Side-chain replacements in a minibinder for a bacterial phosphatase

The starting design is a 74-residue minibinder modelled against a protein-tyrosine-phosphatase from Pseudomonadota. All structures and binding outcomes here are computed, not measured.

Target: MDRLVYERFGSRGGFVHYVRHSILSWLGVYRKFSRIHPGSFERLVFVCSGNICRSPLAEVYARSLGKQAASCGLNCGDGFPADPRAMAHASQFGLSLEDHRTVNVKDFEFRSSDLIVVMEPAHLTSFQEKVGGNYRLVLAGSFCRRPSPYIHDPYNCCIEFFTHCENKVLEAVRGICG

Starting binder: MLLKIILALIVSAIIAYLEQAYKDDNNPDDKDPYLIDPEENPHPGYPVEERKKANYVTKEDIEFFKALLEAILA

Predicted structure:
Amino acid sequence: MDRLVYERFGSRGGFVHYVRHSILSWLGVYRKFSRIHPGSFERLVFVCSGNICRSPLAEVYARSLGKQAASCGLNCGDGFPADPRAMAHASQFGLSLEDHRTVNVKDFEFRSSDLIVVMEPAHLTSFQEKVGGNYRLVLAGSFCRRPSPYIHDPYNCCIEFFTHCENKVLEAVRGICG
Amino acid sequence: MLLKIILALIVSAIIAYLEQAYKDDNNPDDKDPYLIDPEENPHPGYPVEERKKANYVTKEDIEFFKALLEAILA
């Protein structure tokens, strides 16, 4: 039981957050964050907590698909490298995170033409508190084949979940860009 | 009626699991064997406190499922 939870959902917290937010999504709570209006944005800005695992991979993959993209973090310092496991995962897809440096949202220059792509519903609230403004926000996981609004932070999780999570990020970006 | 009972049993089981997980997450002597210890996985650009919070069951989680159970049984 517990091993499956950690390999598939990252942690007990990851499991319950996944289930809770899936139910809320099914009830329509996140409907407005699950749609992209054609022509409404010029750049994708991926936001997660640390800007070392989820959002850097999303950024480089979106750029490889021909989109303008950037990334930043809600709870990170500036100028630090991506996570080594994220770098390894990216290289399997011919992508490089070697040039990635973290940027806190407070030091990032947002544009009115940005589409802000967050990884968790809690990031919607945190973004509004820390950045404010009237930006277009979406939940990355809503654009996976099986939509799920919650993409758990893989940083302290086992390699099986880390890999699963990073593949979900790639799937989400493909759905957004496709 | 049968569906309502089945859903209530499922949600009750989830609540029980979360109550125990919450206690375990707040017990400093109970290290999670499947997680990398946040204190032993440093990254200079990502604070330990934020990394710990990501993996914990919260009281908000438990209260959500308790409210869901009440709605099912209403």

Binder helices 1 and 3 lie against the target helix spanning R12 to L24. Between them, a long binder loop and helix 2 reach across target Y6 and the target loops around I52, F80 and Y155. Each mutant is made from, and compared with, the best design so far, called the baseline. Replacements are always in the binder.

1. Problem: Is complex formation favoured or disfavoured by T58->Y with F65->Y? Solution: Disfavoured, by prediction, so the baseline stays. Binder position 58 loses its glancing contact with target H17. In helix 3, Y65 still rests on target V16, V19 and R20 and adds hydrogen bonds to the target backbone. These contacts do not readily explain the decline.

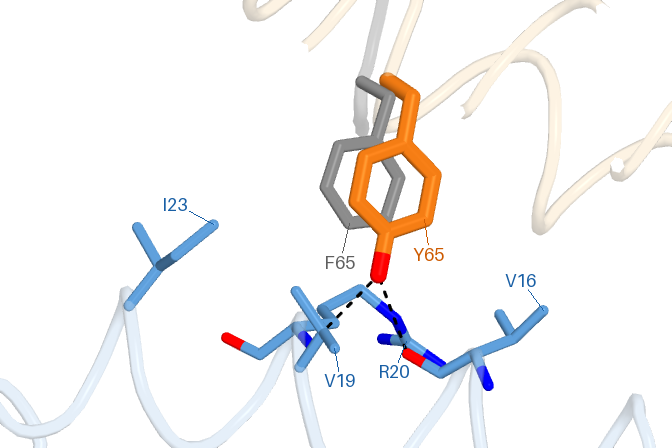
F65->Y beside target V16, V19, R20 and I23, with the old side chain gray, the new one orange and target residues blue. Each close-up shows one of several predicted models, with close polar atoms joined by dashes; the discussion ignores those that don't recur across predictions.

2. Problem: Up, down or flat: binding after R51->A? Solution: Predicted binding is up, and this mutant becomes the baseline. Alanine in helix 2 touches target Y155 as arginine does, while binder N41 loses contacts with target Y155 and N156. A long, charged side chain seems unnecessary here, though no added contact explains the gain.

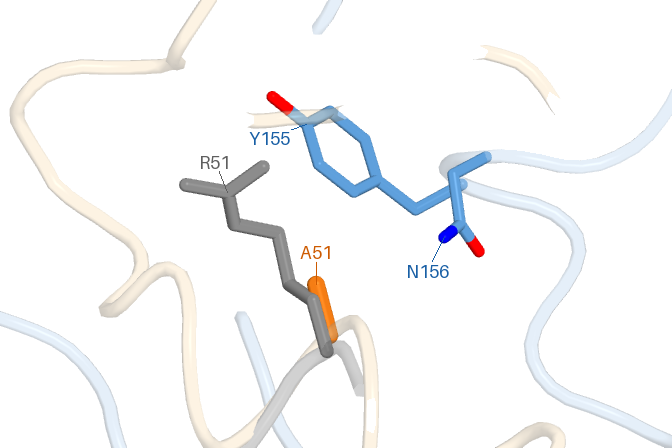
R51->A beside target Y155 and N156.

3. Problem: Is binding preserved with Y46->M and N55->S? Solution: No, predicted binding is reduced, and neither is kept. In the binder loop, methionine retains target Y155 but loses tyrosine's hydrogen bonds to target S49 and D153 and its fit against S49, G50 and I52. Serine keeps its backbone bonds but trades side-chain bonds to target S11 and H152 for one to N156. Either loss could matter.

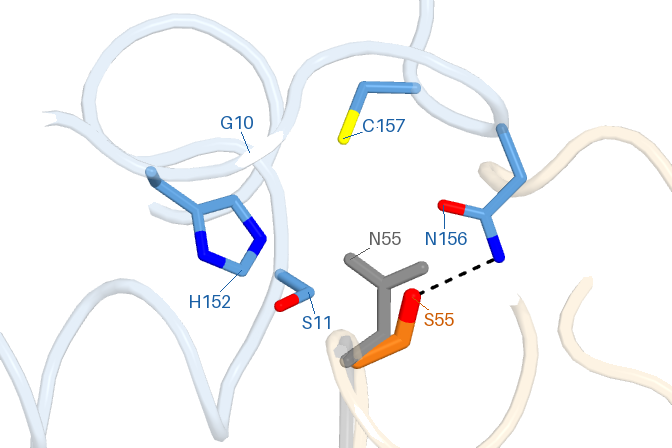
N55->S among target S11, H152 and N156.

4. Problem: Does D30->Y favour or disfavour complex formation? Solution: Formation is predicted to be favoured, and Y30 joins the baseline. Aspartate at this loop position has no lasting target contact, whereas tyrosine hydrogen-bonds to target R12. Binder D24 also settles against that arginine, although binder D25 loses its salt bridge to it. Tyrosine's longer reach probably helps.

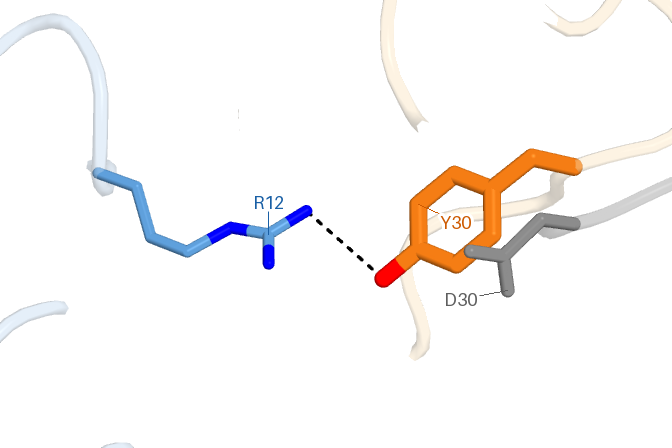
D30->Y beside target R12.

5. Problem: Up, down or flat: binding after I36->R? Solution: Flat in the prediction, so the baseline stands. The loop keeps its backbone hydrogen bond with target N156. Arginine adds a bond to the backbone of target Y155 but brings its positive charge close to target R85, and these effects may cancel.

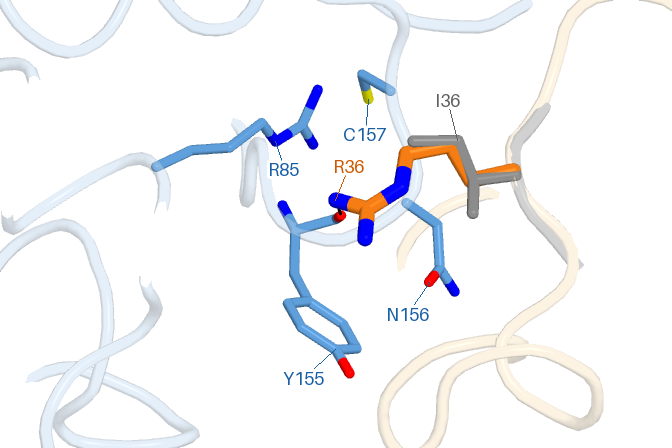
I36->R near target R85, Y155 and N156.

6. Problem: Is binding preserved in the V57->F mutant? Solution: No, computed binding is reduced, and valine stays. This loop valine only grazes the target helix, while phenylalanine presses against target R12, G13 and V16. Binder D61 loses its hydrogen bond to target H17, and binder F65 leaves target V16, suggesting that the larger ring displaces its neighbours.

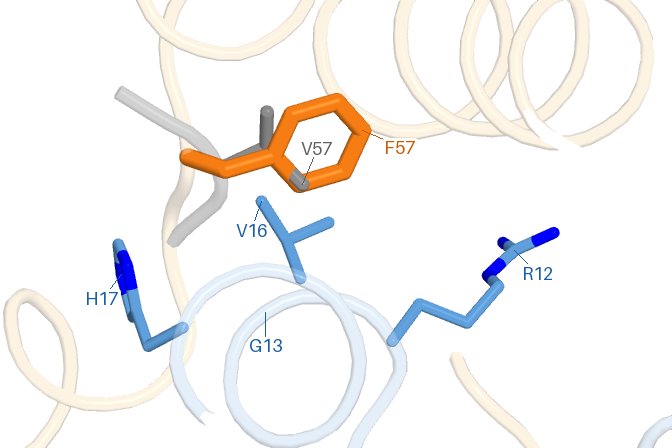
V57->F beside target R12, G13, V16 and H17.

7. Problem: Is complex formation favoured or disfavoured by I36->D? Solution: Neither; predicted formation is about the same, and the baseline is unchanged. Like isoleucine, aspartate lies against target N156 and bonds to it backbone to backbone. That main-chain link may explain why either charge is tolerated.

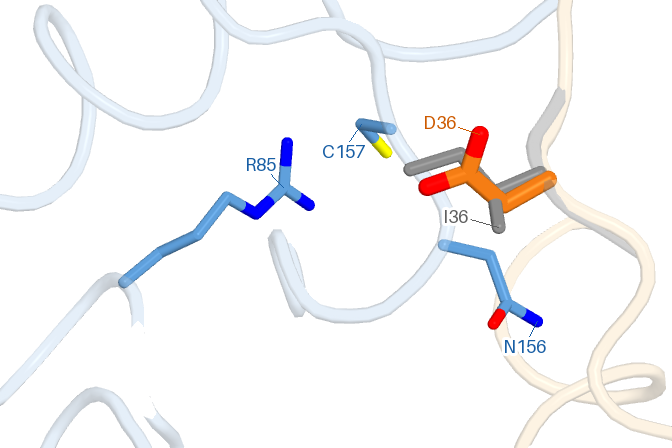
I36->D near target R85, N156 and C157.

8. Problem: Up, down or flat: binding after D32->P with A54->P? Solution: Modelled binding is flat, and neither is kept. Binder loop position 32 loses its hydrogen bond and most of its contact with target Y6, which binder P33 now meets. In helix 2, P54 stays against target D153 and gains a backbone bond to target H17. Gains may offset losses.

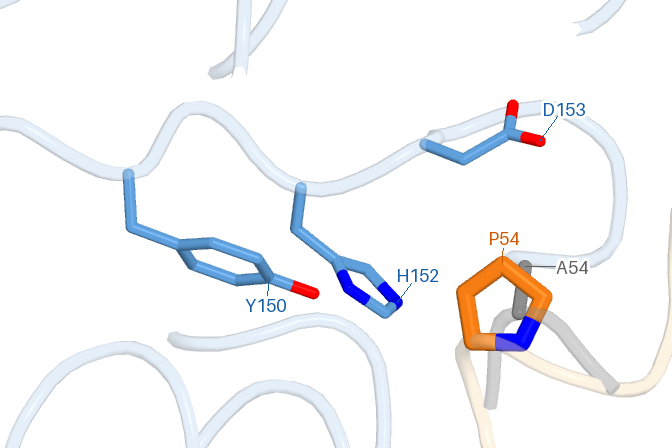
A54->P near target Y150, H152 and D153.

9. Problem: Is binding preserved with A21->Q and L35->R? Solution: No, predicted binding is greatly reduced, and the baseline stands. Q21 in helix 1 adds a hydrogen bond to target R12, but binder D24 loses its salt bridge there. In the loop, leucine nestles among target Y6, S11 and C157, whereas arginine only brushes Y6. A charge probably suits that niche poorly, though the replacements are not tested separately.

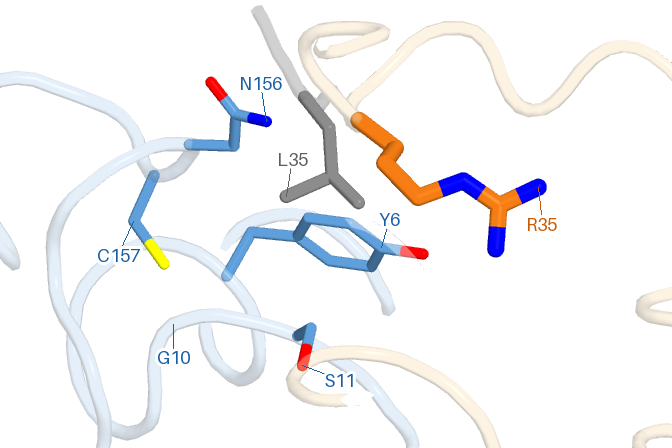
L35->R near target Y6, S11 and C157.

10. Problem: Do P44->D and F64->E together favour or disfavour complex formation? Solution: Formation is strongly disfavoured in the prediction, and both are dropped. Binder loop position 44 still touches target F80. In helix 3, glutamate forms a salt bridge with target R20 but gives up phenylalanine's contact with target I23 and L24. Hydrogen bonds to target H17 also disappear. Lost hydrophobic cover may contribute, as may the loss of proline's rigidity.

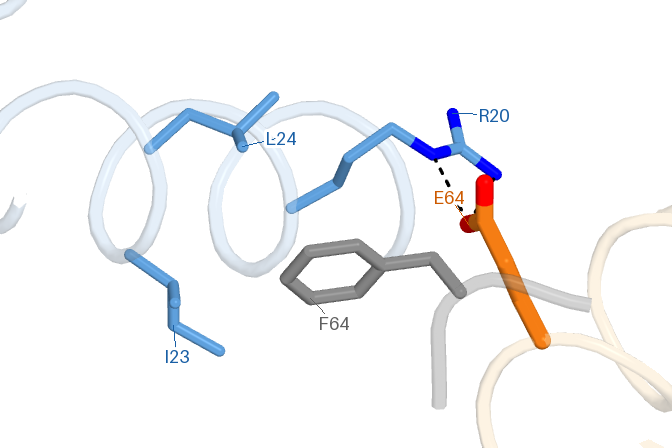
F64->E beside target R20, I23 and L24.

11. Problem: Up, down or flat: binding after I36->E with H43->P? Solution: Down, by prediction, so the baseline stays. Glutamate maintains the contacts with target N156. Proline keeps touching target Y155 but loses histidine's contact with target I52 and P81 and its hydrogen bonds to P81 and Y155. Nearby, binder Y46 leaves target S49. Position 43 looks the likelier cause.

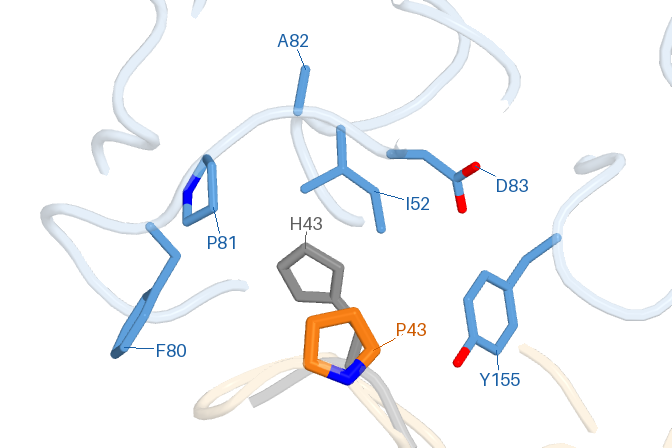
H43->P, from the mutant with I36->E, near target I52, P81 and Y155.

12. Problem: Is binding preserved with I36->D and H43->P? Solution: No, it is predicted to fall, and neither is kept. Aspartate holds on to target N156, while the loop again loses the histidine contacts and the bond from binder Y46 to target S49. Because I36->D alone is neutral, the decline points to proline, which can neither reach as far as histidine nor donate a hydrogen bond.

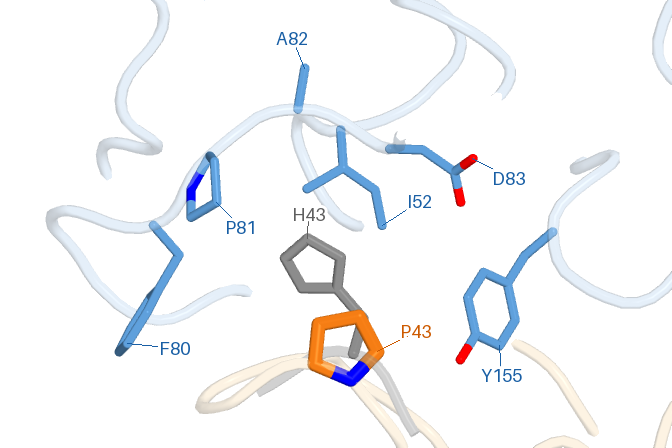
H43->P, from the mutant with I36->D, near target I52, P81 and Y155.

13. Problem: Is complex formation favoured or disfavoured by Y30->E with Y46->T? Solution: Heavily disfavoured, as computed, so both tyrosines stay. Despite its complementary charge, glutamate loses the hydrogen bond to target R12. Threonine only skims target G50 and I52, with no bonds to target S49 or D153. Both side chains may be too short, but their shares of the loss are unknown.

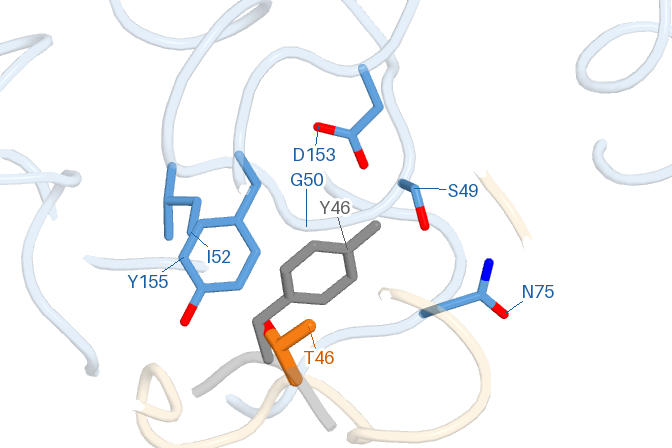
Y46->T among target S49, G50, I52, D153 and Y155.

14. Problem: Up, down or flat: binding after L18->A with E19->K? Solution: Predicted binding is up, and both helix 1 replacements enter the baseline. Alanine touches target V16 as leucine does, and binder position 19 has no stable target contact with either charge. The contacts do not explain the gain, and neither replacement can be credited alone.

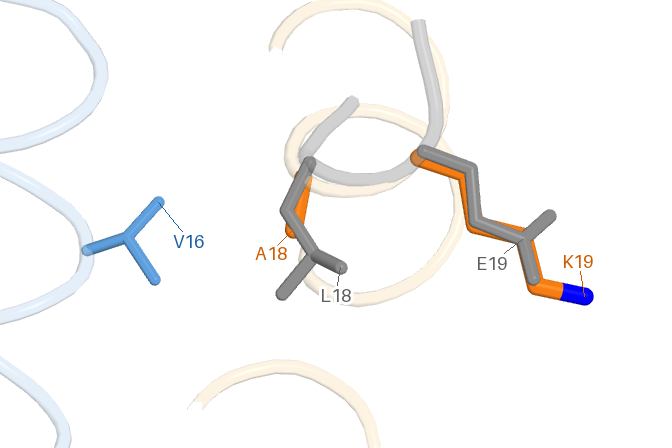
L18->A and E19->K shown with target V16.

15. Problem: Is binding preserved with A51->M and F65->D? Solution: No, modelled binding is reduced, and the baseline stands. Methionine touches target Y155 and N156 but loses the backbone bond to N156. Aspartate exchanges phenylalanine's packing against target V19 and R20 for a salt bridge with R20. Added bulk at binder position 51 or lost nonpolar contact at 65 could outweigh the new contacts made by binder L7 and I14.

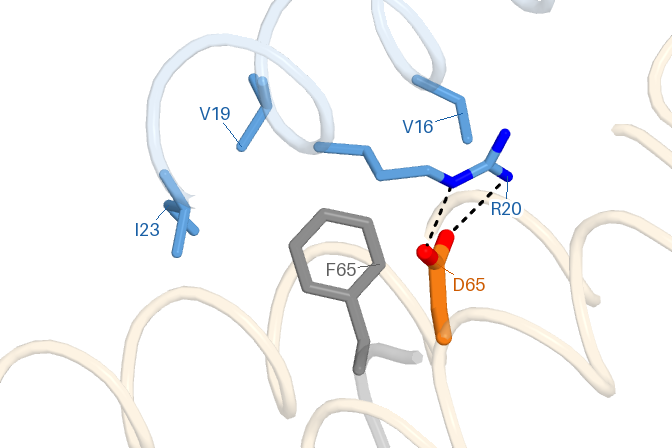
F65->D beside target V16, V19, R20 and I23.

The best design overall carries L18->A, E19->K, D30->Y and R51->A. It is predicted to bind far better than the start, and its interface is modelled with confidence.

Final binder: MLLKIILALIVSAIIAYAKQAYKDDNNPDYKDPYLIDPEENPHPGYPVEEAKKANYVTKEDIEFFKALLEAILA

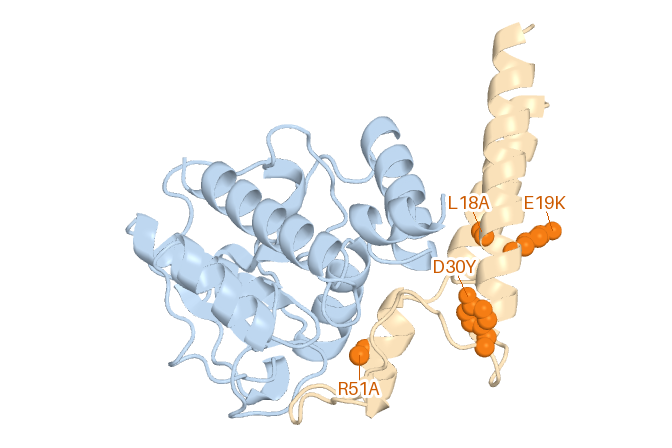
The final complex, with the target pale blue, the binder pale orange and side chains that differ from the start as orange spheres.

The predictions favour a binder loop with tyrosine at 30 to reach target R12 and histidine at 43 against target I52, P81 and Y155. On the weaker evidence of paired replacements, they also favour tyrosine at 46 for target S49 and D153, asparagine at 55 for target S11 and H152, leucine at 35 beside target Y6, and phenylalanines at 64 and 65 along the target helix.

Small side chains do well at binder positions 51 and 57, as does alanine at 18 when paired with lysine at 19. Position 36 bonds through its backbone and accepts either charge. The predictions argue against proline at 43 and a bulky ring at 57 and, more tentatively, against shortening the tyrosines at 30 and 46 or trading hydrophobic contacts for charges at 35, 64 and 65.